# Designing a minibinder against a GreA/GreB C-terminal domain protein

The target was the transcription elongation factor GreA/GreB C-terminal domain-containing protein.

Target sequence: MNTTTYLSKKGFKELHKQINELEIREKALSAELRDIGRAKSRDDKLRRSDIIMNLENVHGKLTEKRTALKTAKPLPRKRDRLRIAIGSVVDLIDQQGQLFRYTLVDSLEADPSDGRISVDSPLGQSLLNRHATETISLGLGRTTRRLQVVGVH

Starting binder sequence: GITLEEAASLLDAVIDRSVSEREMRRLADIVIRYLRRVERTGPSPGLRRQARRLREALADYKAHIPNPDVDTSEIDAARSRFVFQAGLDPPQ

All structures and binding effects described here were predicted by computation; none was measured in a laboratory.

## Helices 1 and 4 beside target residues 140 to 145

The first mutant, L4F in the binder's helix 1, was predicted to bind far worse than the starting design. Leu4 had rested against target Leu140, a typical hydrophobic pairing. With Phe4, the binder could not be placed reliably on the target. The larger, more rigid ring may not have fitted, but there were no dependable contacts to confirm this.

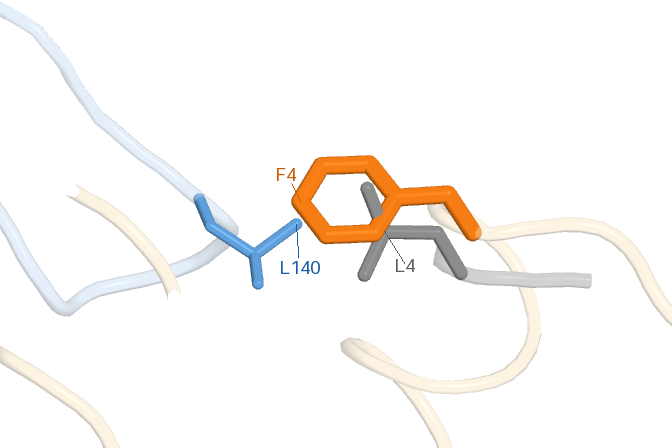
L4F near target Leu140, with the old side chain in gray, the new one in orange and the target in blue. Dashes in these pictures mark polar contacts in a single prediction; the text goes by what most predictions agree on, which may be fewer bonds.

R79Y, in helix 4, was predicted to bind better and became the best design so far. Arg79 had touched target Thr143 and hydrogen-bonded to it, whereas Tyr79 lay against both Thr143 and target Arg142. Binder Ile15 and Asp76 also reached Arg142, the latter through a salt bridge, although some contacts elsewhere were lost. Removing a positive charge beside a target arginine plausibly let that arginine settle against the binder.

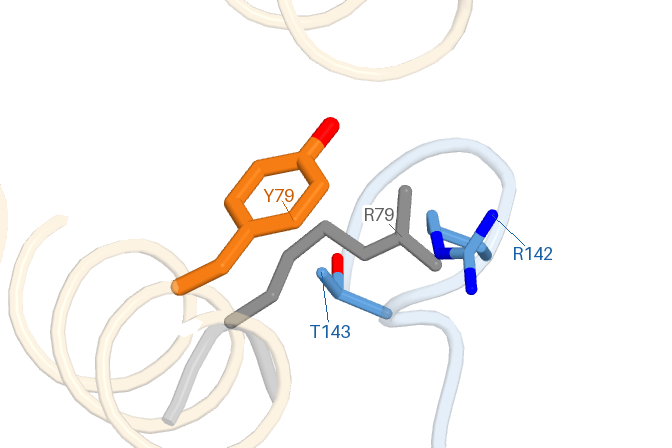
R79Y beside target Arg142 and Thr143.

Adding R81E, also in helix 4, gave a mutant predicted to bind far worse, and it was set aside. Arg81 had made no consistent contact with the target, and with Glu81 the model found no trustworthy arrangement of the complex. The contacts did not explain the effect of this charge reversal.

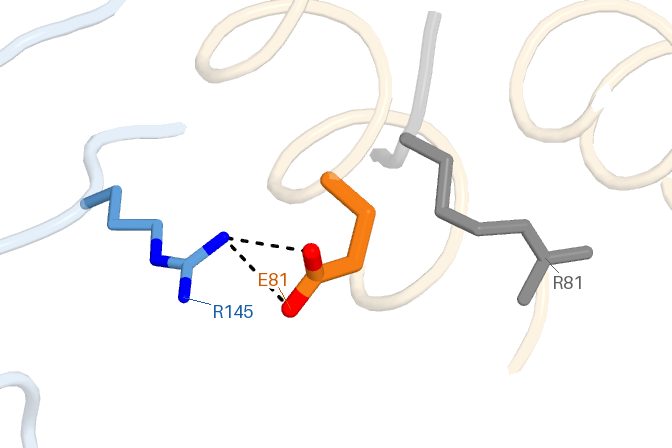
R81E with target Arg145.

With Y79W, the binder was predicted to bind worse than with tyrosine. Trp79 kept the contact with target Thr143 and reached target Leu140, hydrogen-bonding to its backbone, but it no longer met Arg142. Binder Val83 also parted from Thr143. The new hydrogen bond apparently did not make up for the disturbed packing, and Tyr79 stayed.

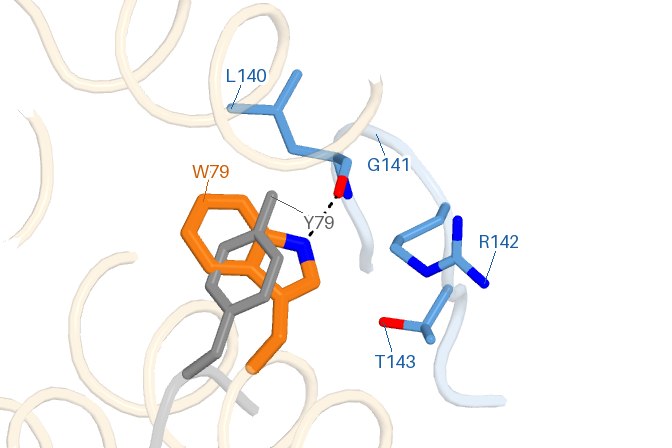
Y79W among target Leu140, Gly141, Arg142 and Thr143.

## The loop after helix 4, and Ile15 in helix 1

The D89V mutant, altered in the loop after helix 4, was predicted to bind far better and was carried forward. Both Asp89 and Val89 only grazed target Pro112, Ser121 and Pro122. Elsewhere, binder Ser80 gained a hydrogen bond to target Arg145, and binder Pro90 replaced Pro91 against target Asp120. Direct contacts at position 89 explained little, but losing a negative charge in the vicinity of Asp120 may have let the loop sit more comfortably.

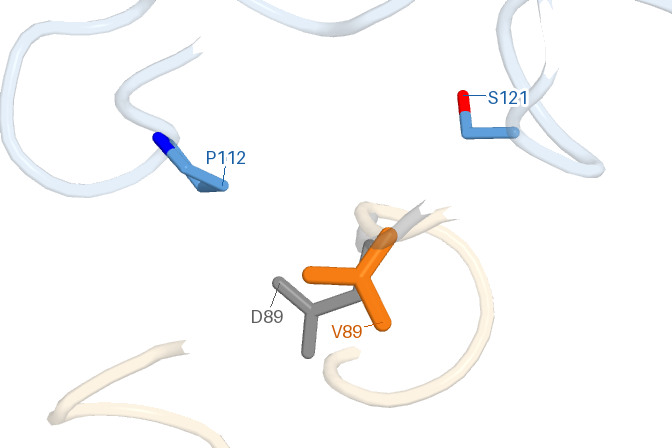
D89V near target Pro112 and Ser121.

In helix 1, I15M was predicted to bind worse than the best design so far, which now held R79Y and D89V. Ile15 had pressed against target Arg142, while Met15 only brushed it. An arginine has a hydrocarbon stem that can pack like a nonpolar residue, and branched isoleucine probably offered firmer support than flexible methionine.

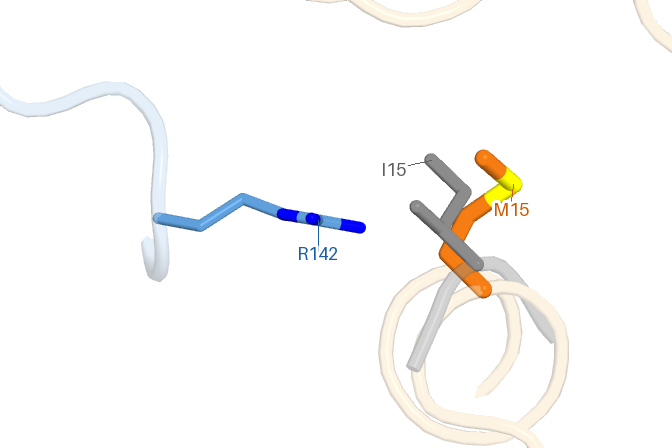
I15M beside target Arg142.

## The end of helix 4 and the adjoining loop

The next mutant combined R81E and G87F in helix 4. It was predicted to bind better, and both substitutions were kept. Where Arg81 had lacked a steady partner, Glu81 formed a salt bridge with target Arg145. Phe87 preserved glycine's backbone hydrogen bond to target Leu123 and laid its ring against target Pro122, Leu138 and Gly139, while binder Phe84 and Val83 gave up their contacts with Leu138 and Gly139, respectively.

Covering a hydrophobic patch and pairing opposite charges could each have helped, and this mutant could not separate them. R81E had fared badly alone in an earlier design, a reminder that every outcome belongs to a particular sequence background.

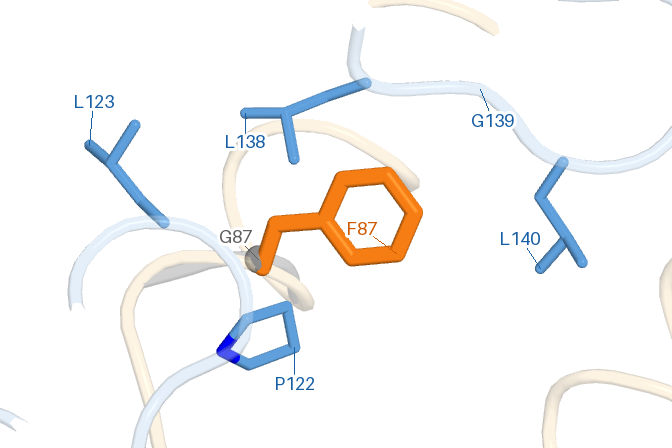
G87F among target Pro122, Leu123, Leu138, Gly139 and Leu140.

On this new background, the loop mutant V89H was predicted to bind worse. His89 made fuller contact with target Pro112 than valine had. However, its neighbors Leu88 and Pro90 lost target Ile117 and Ser118, respectively, and binder Glu5 lost target Leu140. The bulkier ring seemed to win its own contact by displacing the residues around it.

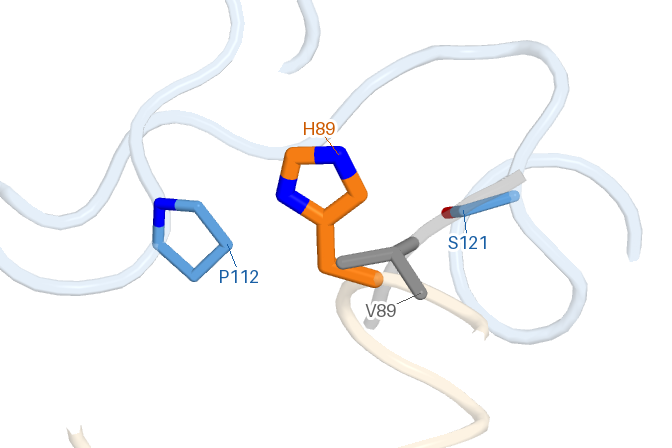
V89H near target Pro112 and Ser121.

## Around target Arg142

Y79L, in helix 4, was predicted to bind about as well as the best design so far, so tyrosine remained. Leu79 met the same target residues, Arg142 and Thr143, amid mixed changes elsewhere: binder Asp12 gained a salt bridge to Arg142, for example, while Ile15 lost touch with it. An aromatic ring therefore appeared unnecessary at position 79.

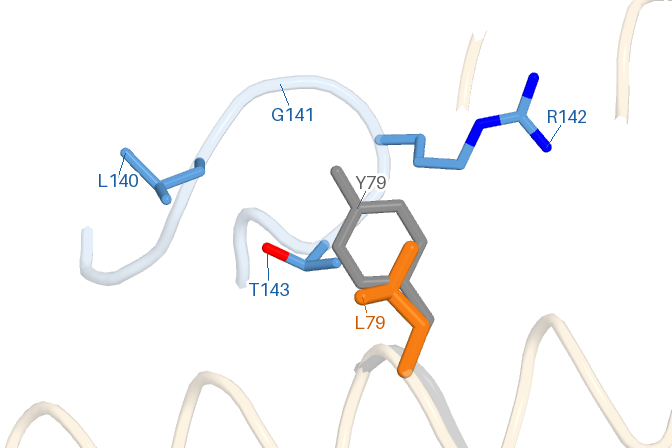
Y79L with target Leu140, Gly141, Arg142 and Thr143.

Predicted binding was also essentially unchanged by D12Q in helix 1, which was not adopted. Asp12 had contacted target Gly141 and Arg142 and hydrogen-bonded to the Arg142 backbone. Gln12 kept only the packing against Arg142, and binder Glu5 lost target Leu140. Neither the charge nor the hydrogen bond at position 12 seemed essential.

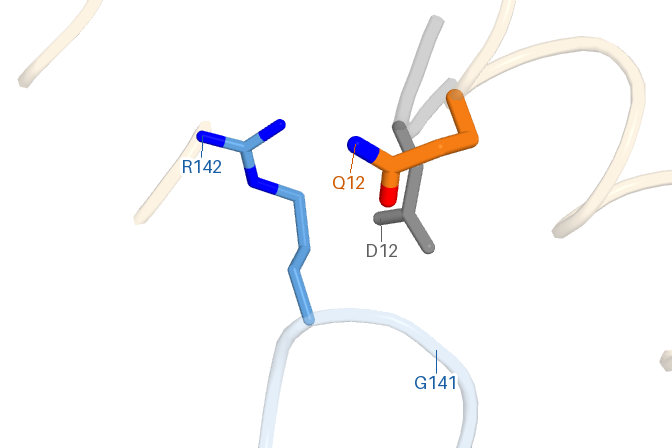
D12Q beside target Gly141 and Arg142.

## Along the binding face of helix 4

Together, A86L and F87L produced a mutant predicted to bind far worse. Leu86, like alanine, only skimmed target Pro122. Leu87 retained the backbone hydrogen bond to target Leu123 and the contacts with Pro122 and Leu138, but missed Gly139. In helix 1, Glu5 and Ala8 both lost target Leu140. Leucine may have covered the patch less well than a flat ring, although added bulk at position 86 could also have been responsible.

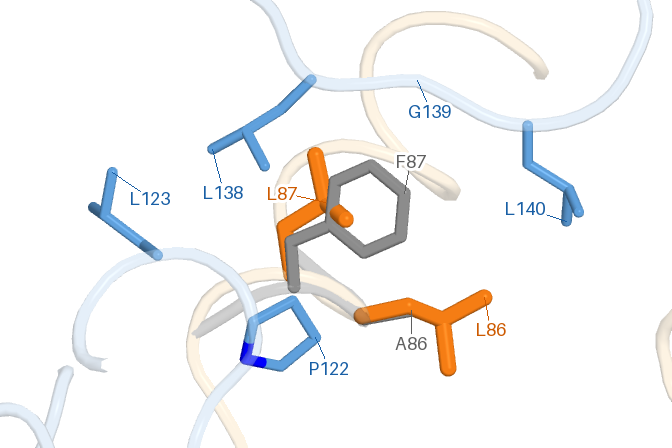
F87L and A86L with target Pro122, Leu123, Leu138, Gly139 and Leu140.

The V83K mutant was predicted to bind far worse too. Val83 had sat lightly against target Leu140 and Thr143, whereas Lys83 pressed against Leu140 and hydrogen-bonded to Thr143. Meanwhile, binder Ile15 and Tyr79 both lost target Arg142. A long, positive side chain probably unsettled that nearby arginine, at a cost greater than the local gains.

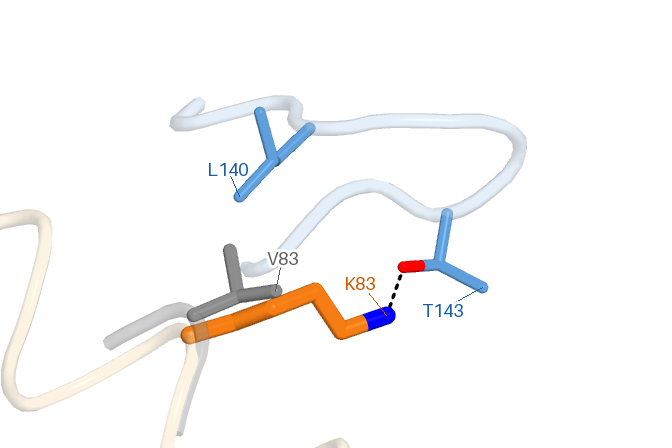
V83K beside target Leu140 and Thr143.

S80Q left predicted binding about the same and was not kept. Ser80 had hydrogen-bonded to target Arg145, while Gln80 made only glancing contact with target Thr143, Thr144 and Arg145. Binder Phe84 and Phe87 picked up target Leu138 and Leu140, respectively. Either the hydrogen bond was worth little or the added packing offset its loss.

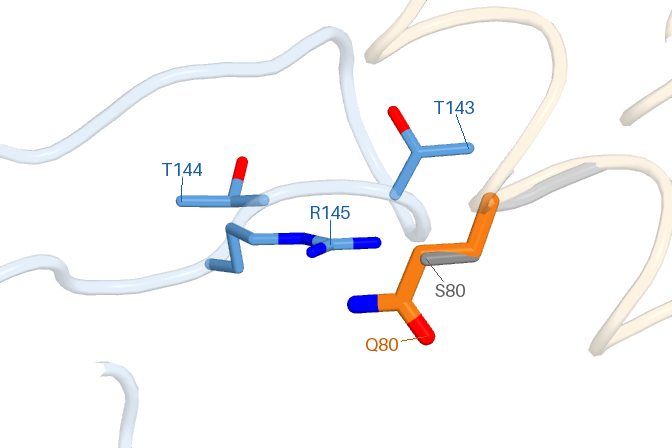
S80Q near target Thr143, Thr144 and Arg145.

With Y79F, the binder was predicted to bind much as before, and Tyr79 was again retained. Phe79 lay against target Arg142 and Thr143 as tyrosine had, suggesting that the hydroxyl was dispensable. Taken with the arginine, tryptophan and leucine results, this pointed to a preference for an uncharged, largely nonpolar side chain smaller than tryptophan.

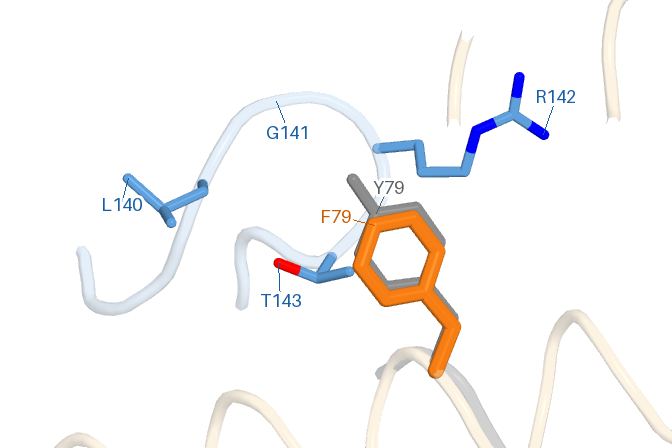
Y79F among target Leu140, Gly141, Arg142 and Thr143.

D76E made no appreciable difference to predicted binding and was not carried forward. Glu76 formed the same salt bridge with target Arg142 as Asp76, and no other contacts changed. The pairing seemed flexible enough to absorb an extra methylene group.

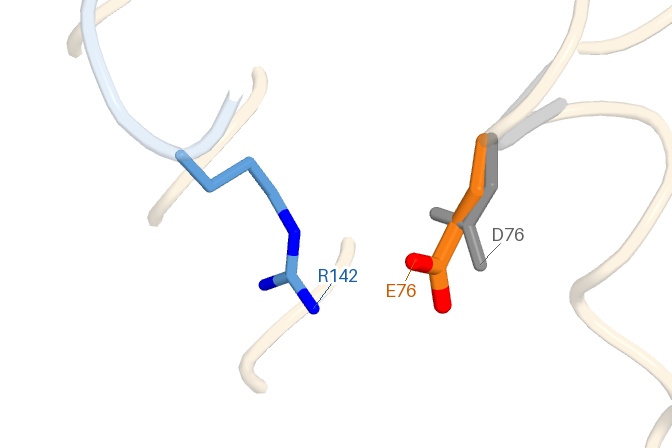
D76E beside target Arg142.

## Helix 4 and its loop, from target Arg142 to Pro122

A mutant pairing D76E with the loop substitution V89S was predicted to bind about as well as the best design so far, which stayed in place. Glu76 again bridged to target Arg142, and Ser89, like valine, stayed at the fringe of target Pro112, Ser121 and Pro122. Since D76E alone had been neutral, small, polar serine appeared to serve as well as valine. The earlier gain from D89V thus probably came from removing aspartate rather than from adding a hydrophobic group.

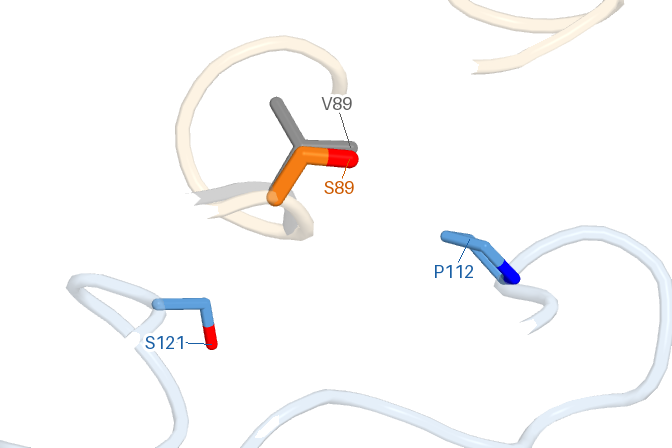
V89S near target Pro112 and Ser121.

F84R, in helix 4, was predicted to bind far worse. Phe84 had nestled against target Phe100, Tyr102 and Arg145. Arg84 still reached Phe100 and Arg145, but lost Tyr102 and brought its positive charge close to that of Arg145. The hydrogen bond from binder Ser80 and the salt bridge from Glu81 to that arginine both disappeared. Charge repulsion and lost aromatic packing were the likely causes.

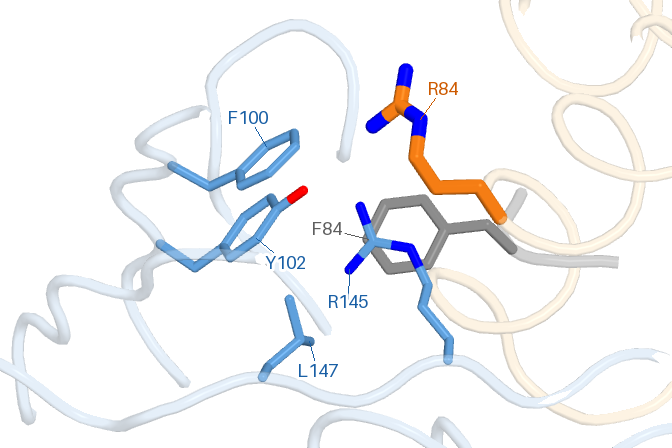
F84R among target Phe100, Tyr102, Arg145 and Leu147.

The reversion F87G, also in helix 4, was predicted to bind far worse. Gly87 kept the backbone hydrogen bond to target Leu123 but had no side chain to cover Pro122, Leu138 and Gly139. Binder Val83 and Phe84 regained Gly139 and Leu138, evidently without compensating. Because Glu81 remained, this mutant isolated the Phe87 side chain as important in this background. It left open whether Glu81 helped at all.

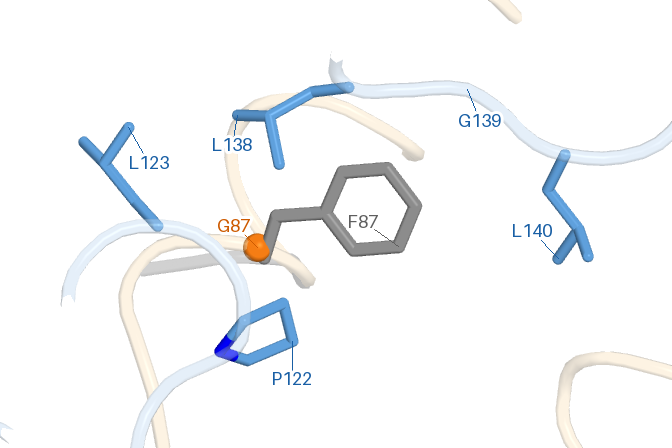
F87G with target Pro122, Leu123, Leu138, Gly139 and Leu140.

## The whole interface

The best design overall carried R79Y, R81E, G87F and D89V. It was predicted to bind far better than the starting design, with a confidently modelled interface.

Final binder sequence: GITLEEAASLLDAVIDRSVSEREMRRLADIVIRYLRRVERTGPSPGLRRQARRLREALADYKAHIPNPDVDTSEIDAAYSEFVFQAFLVPPQ

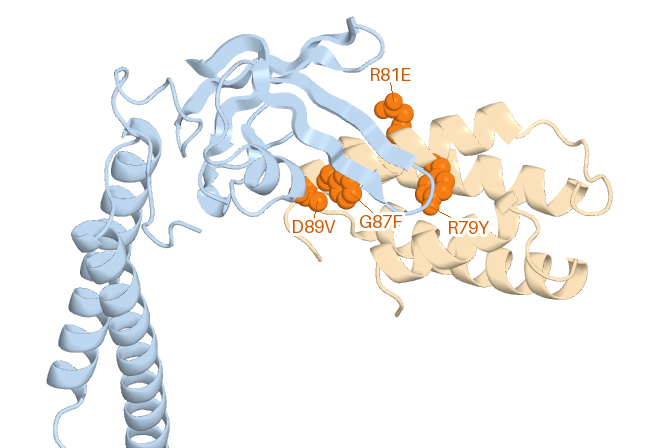
The final complex, with the target in pale blue, the binder in pale orange and the side chains that differ from the start as orange spheres.

The predictions favored a binder anchored by nonpolar side chains on helix 4. Phenylalanine suited position 84, against target Phe100, Tyr102 and Arg145, and position 87, over target Pro122, Leu138 and Gly139. Binder Leu88 extended this surface to target Tyr102, Pro112, Ile117 and Leu123, although it was never varied. On helix 1, Leu4 against target Leu140 was preferred to phenylalanine, and Ile15 against target Arg142 to methionine.

Around target Arg142, the predictions favored tyrosine, phenylalanine or leucine at binder position 79. Binder Asp16 and either acidic residue at position 76 supplied salt bridges, while positions 12 and 80 tolerated glutamine. In the loop, position 89 did best with a small, uncharged residue such as valine or serine.

The choices to avoid, according to the predictions, were positive charges at binder positions 79, 83 and 84, near the target's arginines, along with aspartate at 89 and loss of the ring at 87. Extra bulk, as with Phe4, Trp79 or His89, was also disfavored, even when the larger side chain made a new contact of its own.